The surface this nanobody covers on its target, an MPN domain-containing protein, includes a helix with both hydrophobic and charged side chains, neighbouring loops rich in aromatic rings, and a pair of hydrophobic strand residues.

Target sequence: MSLELPKALAEAMLTHAREEHPNECCGLLAGRGTRVERLYRGRNLDQSPYTYQLDPQEQLQFFREMDATGLELVGIYHSHTQSAAYPSRTDVARAFYPDAVYVIVGLRNGAPAESTEIRAFRIRDGQITEEELVEV

Starting binder: QWQLVESGGGLVQAGGSLRLSCTASGFTFSGAVMGWYRQTAGNEREWVAFILSDGSTDYADSVKGRFTISRDNAKNTVYLQMNSLKPEDTAVYYCAAFDPGGPIGFRYWGQGTPVTVSS

In silico complex, binder last:
């Protein structure tokens, strides 16, 4: 399976990650099936370069909007500010959405745009599988 | 694992009242946001009410003043008191729990309890 991510939303995700640097950013990707139609920028309550927790009140509001428009949770994104775009042990231990795609924006070493990467994964029962990311 | 079991639905005449209950297990109930949604045939599931872990509440405009959500943490139960019922309140009512533990909060759904309001 592949995750279909519009170019404009990929750029918005990168912008969000850069704005929050040196802290991790996080947010939700909503859509239908494997196609992303909406990006929700979240607030990272951890305010940390190593961990994230999406503001639960924002998440409830995002879920209300998704419910009202018939969108579903397709993916969850966050940034890595010190490491590659690959799930950490913490990411795997805290991955409670086996049916969502985890999208990671790598800003390794506080990197400028040319060394930024976006990778997508499914995390199920502690197993990491890379998902193809298709810009549309 | 987690479970949400709704009860109290049924047939009632317009202007009447019903009280829905939802009993929860398998997660920390006192820390969760509890809520009710409803769905009519051919439509999306519509939010009705939330009650936060601190007891604060919020309601959809269509039910304000008629519906009251409450919780009993000792019984792991959330209630929806529905007064002054109208035919447009006819729907399947779903209990929902939102557990904010972890980096992304997790939402659980009940099986639904049907409510029919006749004119």
């Amino acid at each position: 399976m592949s995750l279909e991510l519009p170019k404009a939303l990929a750029e918005a995700m990168l912008t969000h990650a850069r704005e929050e640097h040196p802290n991790e950013c996080c947010g939700l990707l909503a859509g239908r099936g494997t196609r992303v139609e909406r990006l929700y920028r979240g607030r990272n309550l951890d305010q940390s370069p190593y961990t994230y927790q999406l503001d639960p009140q924002e998440q409830l509001q995002f879920f209300r909007e998704m419910d009202a428009t018939g969108l579903e949770l397709v993916g969850i994104y966050h940034s890595h500010t010190q490491s590659a775009a690959y799930p950490s042990r913490t990411d795997v231990a805290r991955a409670f959405y086996p049916d969502a795609v985890y999208v990671i924006v790598g800003l390794r070493n506080g990197a400028p745009a040319e060394s930024t990467e976006i990778r997508a994964f499914r995390i199920r029962d502690g197993q990491i599988t890379e998902e193809e990311l298709v810009e549309v | 694992q987690w479970q949400l079991v709704e009860s109290g639905g049924g047939l009632v005449q317009a202007g009447g009242s019903l009280r829905l209950s939802c009993t929860a297990s398998g997660f920390t109930f006192s820390g969760a946001v509890m809520g009710w949604y409803r769905q009519t045939a051919g439509n999306e599931r519509e939010w009705v009410a939330f009650i936060l872990s601190d007891g604060s509440t919020d309601y959809a405009d269509s039910v304000k003043g008629r519906f009251t959500i409450s919780r009993d943490n000792a019984k792991n139960t959330v209630y929806l008191q529905m007064n002054s019922l109208k035919p447009e309140d006819t729907a399947v009512y779903y209990c929902a729990a939102f557990d904010p533990g972890g980096p992304i909060g997790f939402r659980y759904w009940g099986q639904g309890t049907p409510v029919t309001v006749s004119s």

Every structure and effect here is computed by structure prediction, not measured. Each step modifies the binder's best design so far, and its changes are dropped unless described as kept.

Step 1. Is binding stronger or weaker with G102→S + R107→M?

Prediction: Much weaker. In CDR3, S102 trades a backbone hydrogen bond to target Q53 for a hydrogen bond to target R94. M107 still touches target F63 but, being uncharged, loses arginine's salt bridge to target D67. Binder F98 also loses target F63. Either change could be responsible.

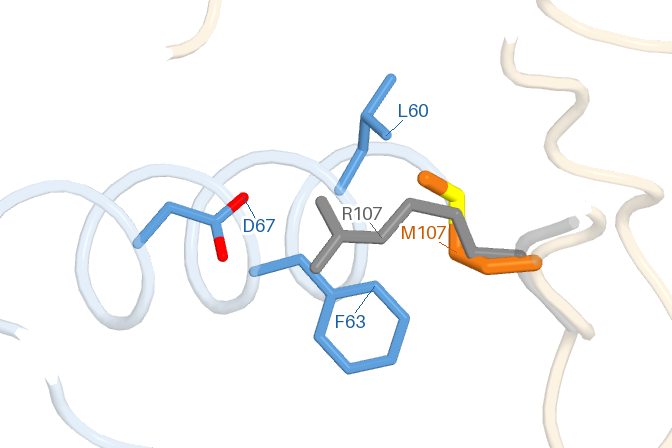
R107→M beside target L60, F63 and D67, with the old side chain gray, the new one orange and target residues blue. In every panel, a dashed line is a polar contact in that particular model; a bond that most other predictions lack is treated as absent in the text.

Step 2. How does F98→Y + F106→K compare in affinity with the best design so far?

Prediction: It falls far short. Binder F98 lies against target P56, Q59, L60 and F63, whereas the more polar tyrosine retains only the last two. Position 106 shifts from target Y97 to F96, and binder P100 loses target P56. Thinner coverage of the helix may explain the drop.

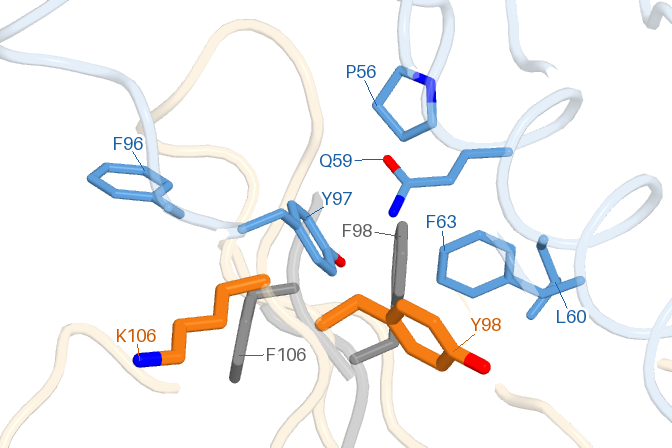
F98→Y + F106→K with target P56, Q59, L60, F63, F96 and Y97.

Step 3. How would you rate F50→W + P103→Y for binding?

Prediction: Very harmful, most likely. Binder F50 rests on target L60 and R64, while binder P103 meets target Y52 and R94 and shares a backbone hydrogen bond with target L54. Both replacements are bulkier, but the variant cannot be placed reliably, so crowding is only a guess.

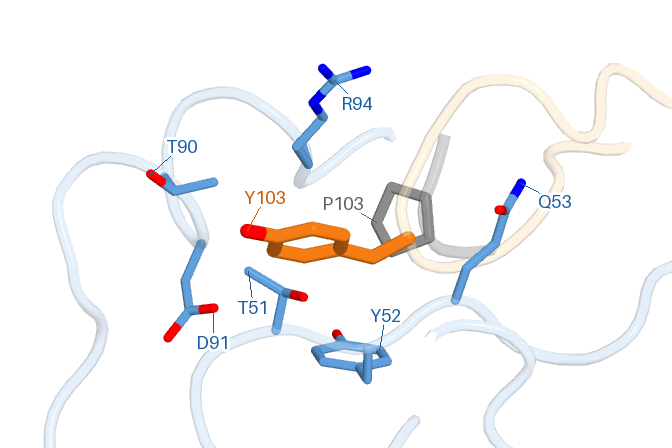
P103→Y near target Y52, Q53 and R94.

Step 4. Is the F50→Q + I104→S variant a stronger binder?

Prediction: No, it is expected to be far weaker. Binder I104 nestles among target L28, Y52, L54, I76 and Y97. Both changes put polar groups at hydrophobic contacts, plausibly a poor match, although no dependable arrangement emerges to show the new contacts.

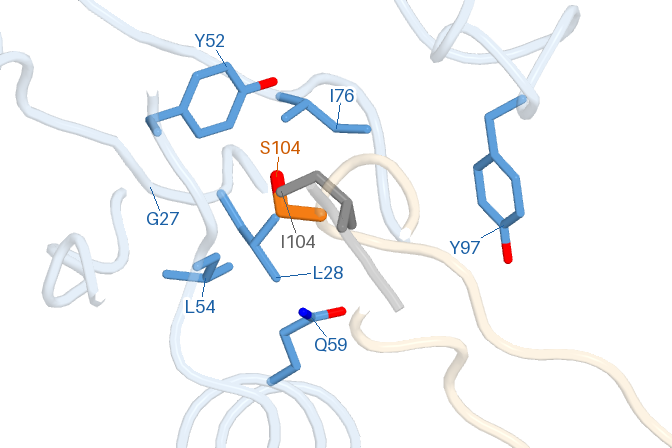
I104→S among target L28, Y52, L54, I76 and Y97.

Step 5. How would you characterise the impact of V33→A + P103→V on the bound state?

Prediction: It is greatly destabilised. Alanine shortens the CDR1 side chain touching target L60, and valine removes the proline ring beside target Y52 and R94. That ring may hold CDR3 in shape, but the variant's placement is uncertain and the two effects cannot be separated.

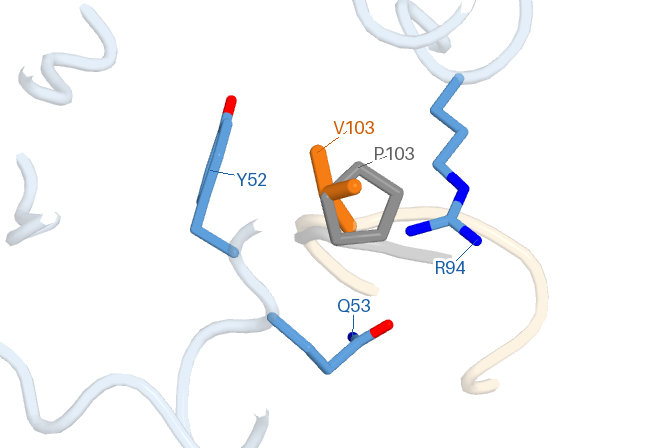
P103→V beside target Y52, Q53 and R94.

Step 6. Does I104→V + F106→K make the binder less effective?

Prediction: Yes, less effective. The shorter V104 loses target Y52 but holds the rest of its hydrophobic cluster, and K106 still touches target Y97. Binder F98 and P100 both lose target P56. Step 2 shares F106→K and fares worse, hinting that F98→Y carries its own cost.

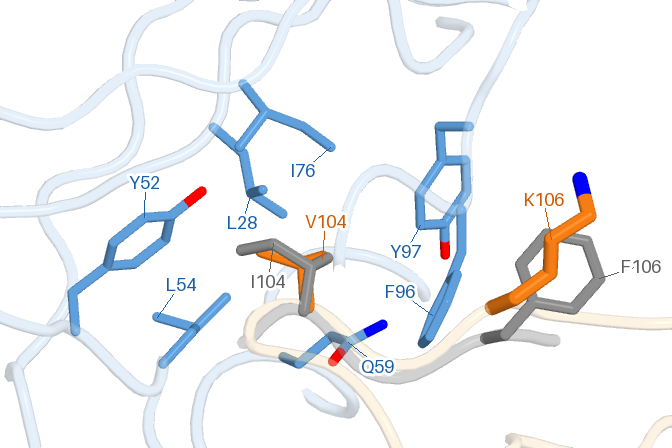
I104→V + F106→K with target L28, Y52, L54, I76 and Y97.

Step 7. Which word fits binding with S56→D, stronger or weaker?

Prediction: Weaker. This CDR2 position gains a negative charge, but neither residue touches the target consistently, so the contacts do not explain the loss.

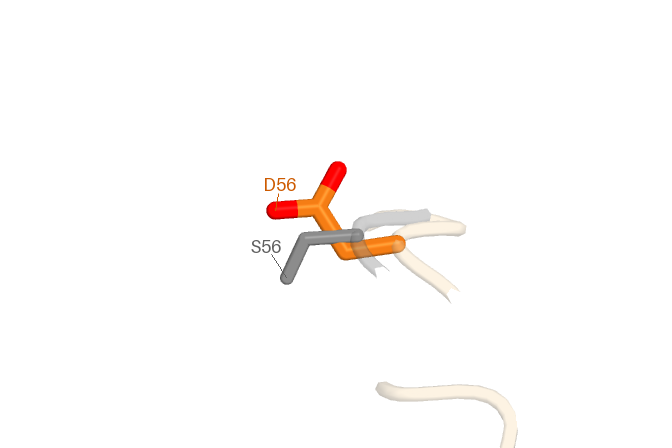
S56→D, with no target residue close enough to draw.

Step 8. Where does P100→F stand in affinity against the best design so far?

Prediction: It comes out ahead, and the change is kept. Binder P100 touches target P56 and makes a backbone hydrogen bond to target Q53. Phenylalanine gives up that bond but spreads across target P56, Q59 and L60, while binder F98 relinquishes the first two. The broad ring probably covers this end of the helix better.

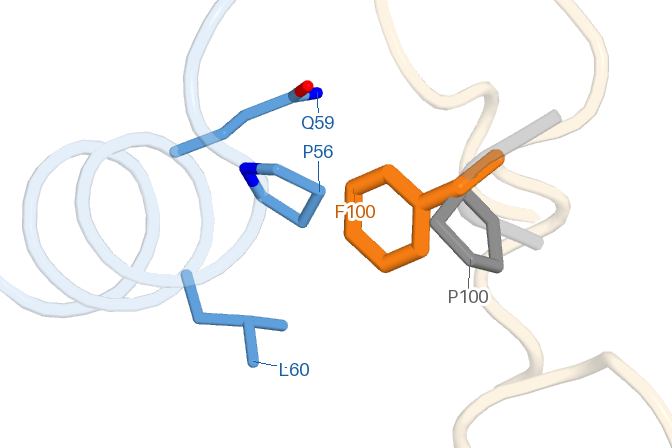
P100→F against target P56, Q59 and L60.

Step 9. How does D58→E rate as a change to binding?

Prediction: Neutral, most likely. In the best design so far, binder D58 only grazes target R64. The longer glutamate forms a salt bridge with it, perhaps offset by the cost of restraining a more flexible side chain.

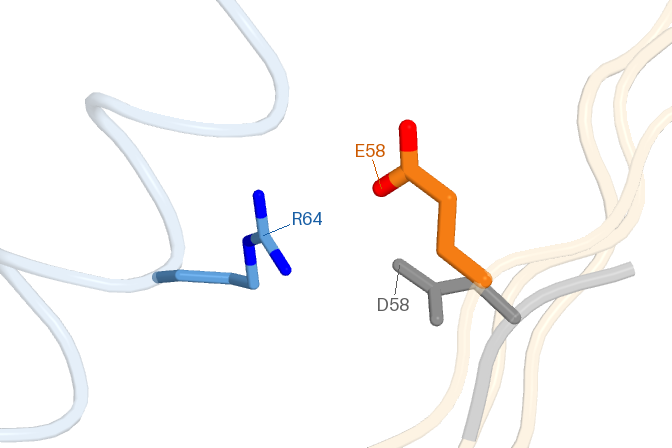
D58→E beside target R64.

Step 10. Does D58→N + F100→I give a stronger binder?

Prediction: No, a much weaker one. Uncharged N58 loses the glancing contact with target R64, and I100 retains target P56 but not Q59 or L60. Losing the ring's reach is a plausible cause, though neither change is tested alone.

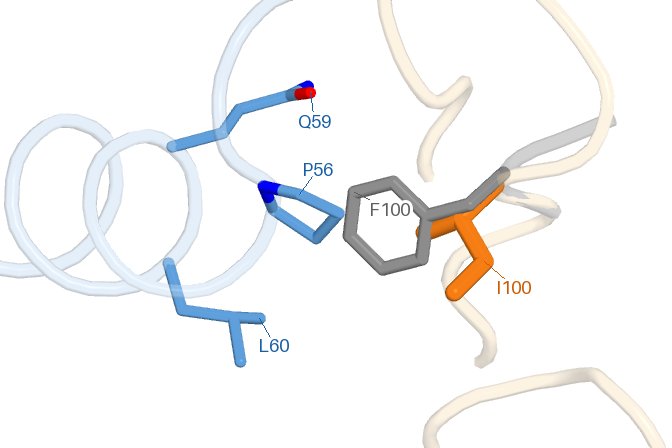
F100→I against target P56, Q59 and L60.

Step 11. What does P103→W + G105→N do to the bound state?

Prediction: It destabilises it severely. Binder P103 sits against target Y52 and R94, and the backbone of binder G105 hydrogen-bonds to target Q59 and Y97. Proline and glycine may permit a loop shape that larger residues disturb, but the new contacts cannot be read with confidence.

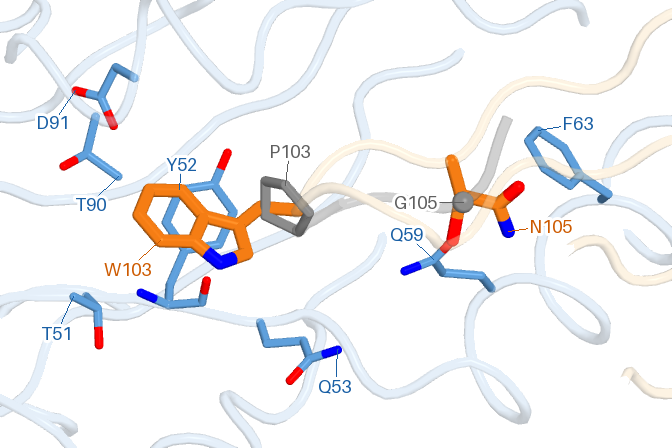
P103→W + G105→N near target Y52, Q53, Q59 and F63.

Step 12. Is the binder less effective with F106→W?

Prediction: Yes, far less. Binder F106 touches target F96 and Y97, whereas tryptophan leaves F96 and adds target L73, V74, I76, D99 and A100. Binder Y37 gains target D67, and the binder's own D99 gains target Y97. However, binder I104 and G105 both lose Y97, suggesting that the larger ring disrupts contacts worth more than those it adds.

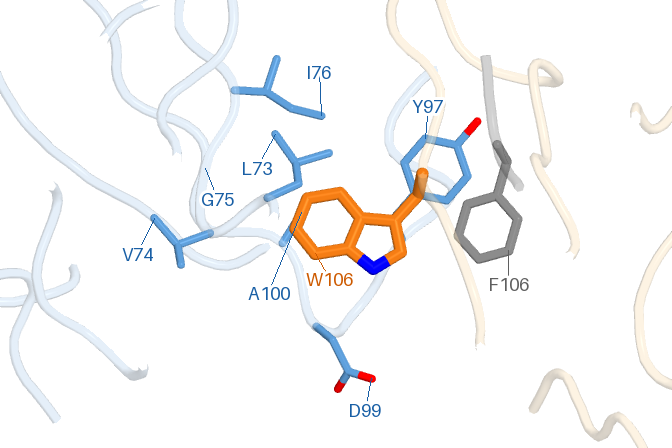
F106→W among target L73, V74, I76, Y97, D99 and A100.

Step 13. Does I104→Y make binding stronger or weaker?

Prediction: Much weaker. Tyrosine retains target I76 and Y97 and hydrogen-bonds to target Y102, but abandons target L28, Y52 and L54. This hydrophobic cluster appears to suit a compact branched side chain better than a long ring with a polar tip.

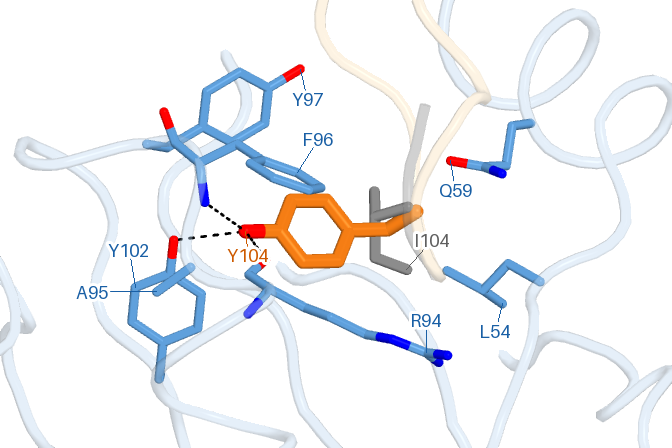
I104→Y near target L54, Y97 and Y102.

Step 14. How does the affinity of I104→L + G105→Q compare with that of the best design so far?

Prediction: It falls well below. Leucine alters the branching within the target's hydrophobic cluster, and glutamine adds a side chain where the binder's backbone meets target Q59 and Y97. Either might spoil a close fit, but no trustworthy structure shows how.

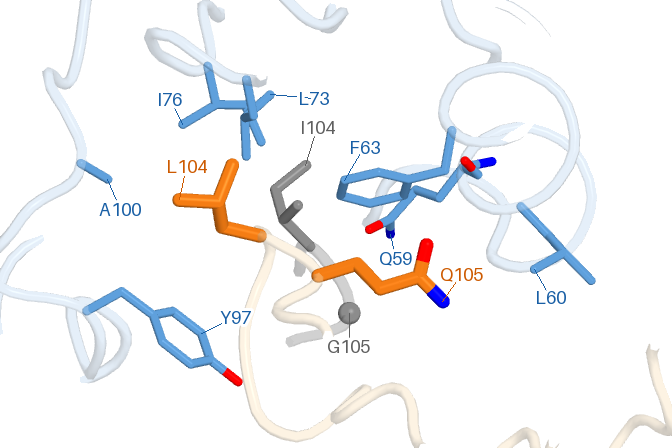
I104→L + G105→Q near target Q59, F63, I76 and Y97.

Step 15. What rating does V33→T + L52→N earn for binding?

Prediction: Beneficial, most likely, and both changes are kept. T33, similar in shape to valine, stays against target L60. In CDR2, L52 only brushes target Q57, whereas asparagine hydrogen-bonds to it. That polar pairing may help, although threonine could also contribute.

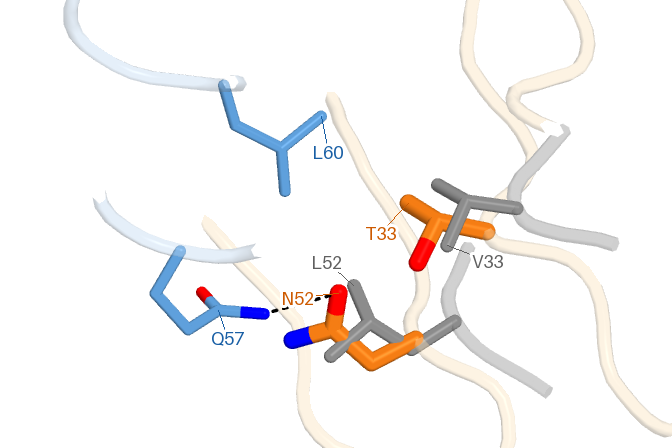
V33→T + L52→N beside target Q57 and L60.

Step 16. Is the binder stronger with P103→A + I104→L?

Prediction: No, it is far weaker. Alanine removes the ring next to target Y52 and R94, and leucine reshapes the side chain facing target L28, L54 and I76. How the variant sits is unresolved, but hydrophobicity alone seems insufficient for this pair.

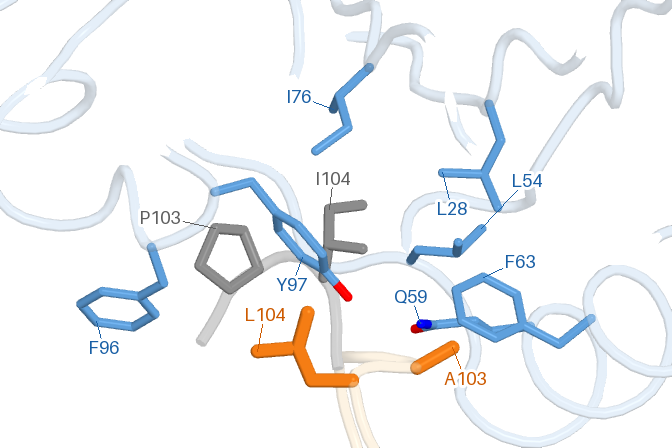
P103→A + I104→L laid onto the earlier design's pose, near target L28, L54, I76 and Y97.

Step 17. How does D99→E + F106→L affect the bound state?

Prediction: It is stabilised, and both changes are kept. Binder position 99 has no lasting target contact before or after. L106 touches target F96 and Y97, where F106 in the preceding design reaches only Y97, while binder F100 loses target Q59. Leucine may fit these rings better, or glutamate may act indirectly.

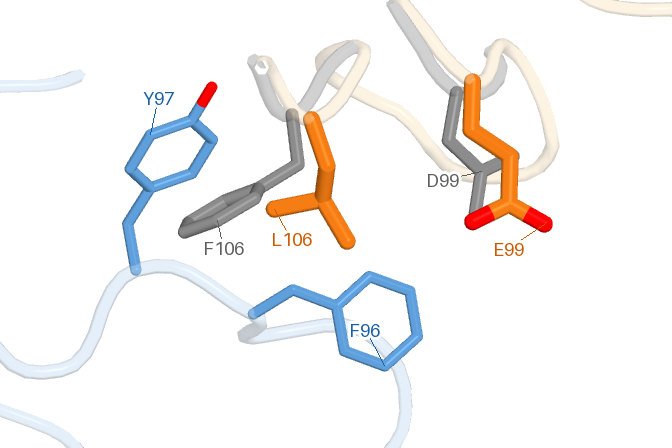
D99→E + F106→L with target F96 and Y97.

The best design overall carries V33→T + L52→N + D99→E + P100→F + F106→L. It is predicted to bind far better than the starting binder, through a confidently modelled interface.

Final binder: QWQLVESGGGLVQAGGSLRLSCTASGFTFSGATMGWYRQTAGNEREWVAFINSDGSTDYADSVKGRFTISRDNAKNTVYLQMNSLKPEDTAVYYCAAFEFGGPIGLRYWGQGTPVTVSS

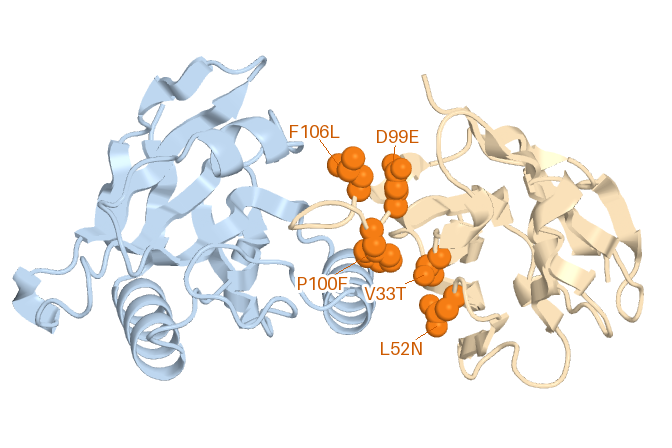
The whole final complex, with the target pale blue, the binder pale orange and side chains that differ from the start as orange spheres.

The predictions favor a binder whose CDR3 retains P103, I104 and G105: proline against target Y52 and R94, isoleucine in the hydrophobic cluster, and glycine's backbone bonded to target Q59 and Y97. They also favor phenylalanines at binder 98 and 100 over target P56, L60 and F63, and leucine at binder 106, tested only alongside E99, against target F96 and Y97. Around this core, binder T33 and F50 cover target L60, binder N52 hydrogen-bonds to target Q57, and binder D58 and R107 pair with target R64 and D67 respectively.

The clearest binder changes to avoid are tyrosine at 104, tryptophan at 106 and aspartate at 56, each predicted to weaken binding on its own. Replacing P103 or G105, or placing lysine at 106, also looks unfavorable, though that evidence comes only from paired changes.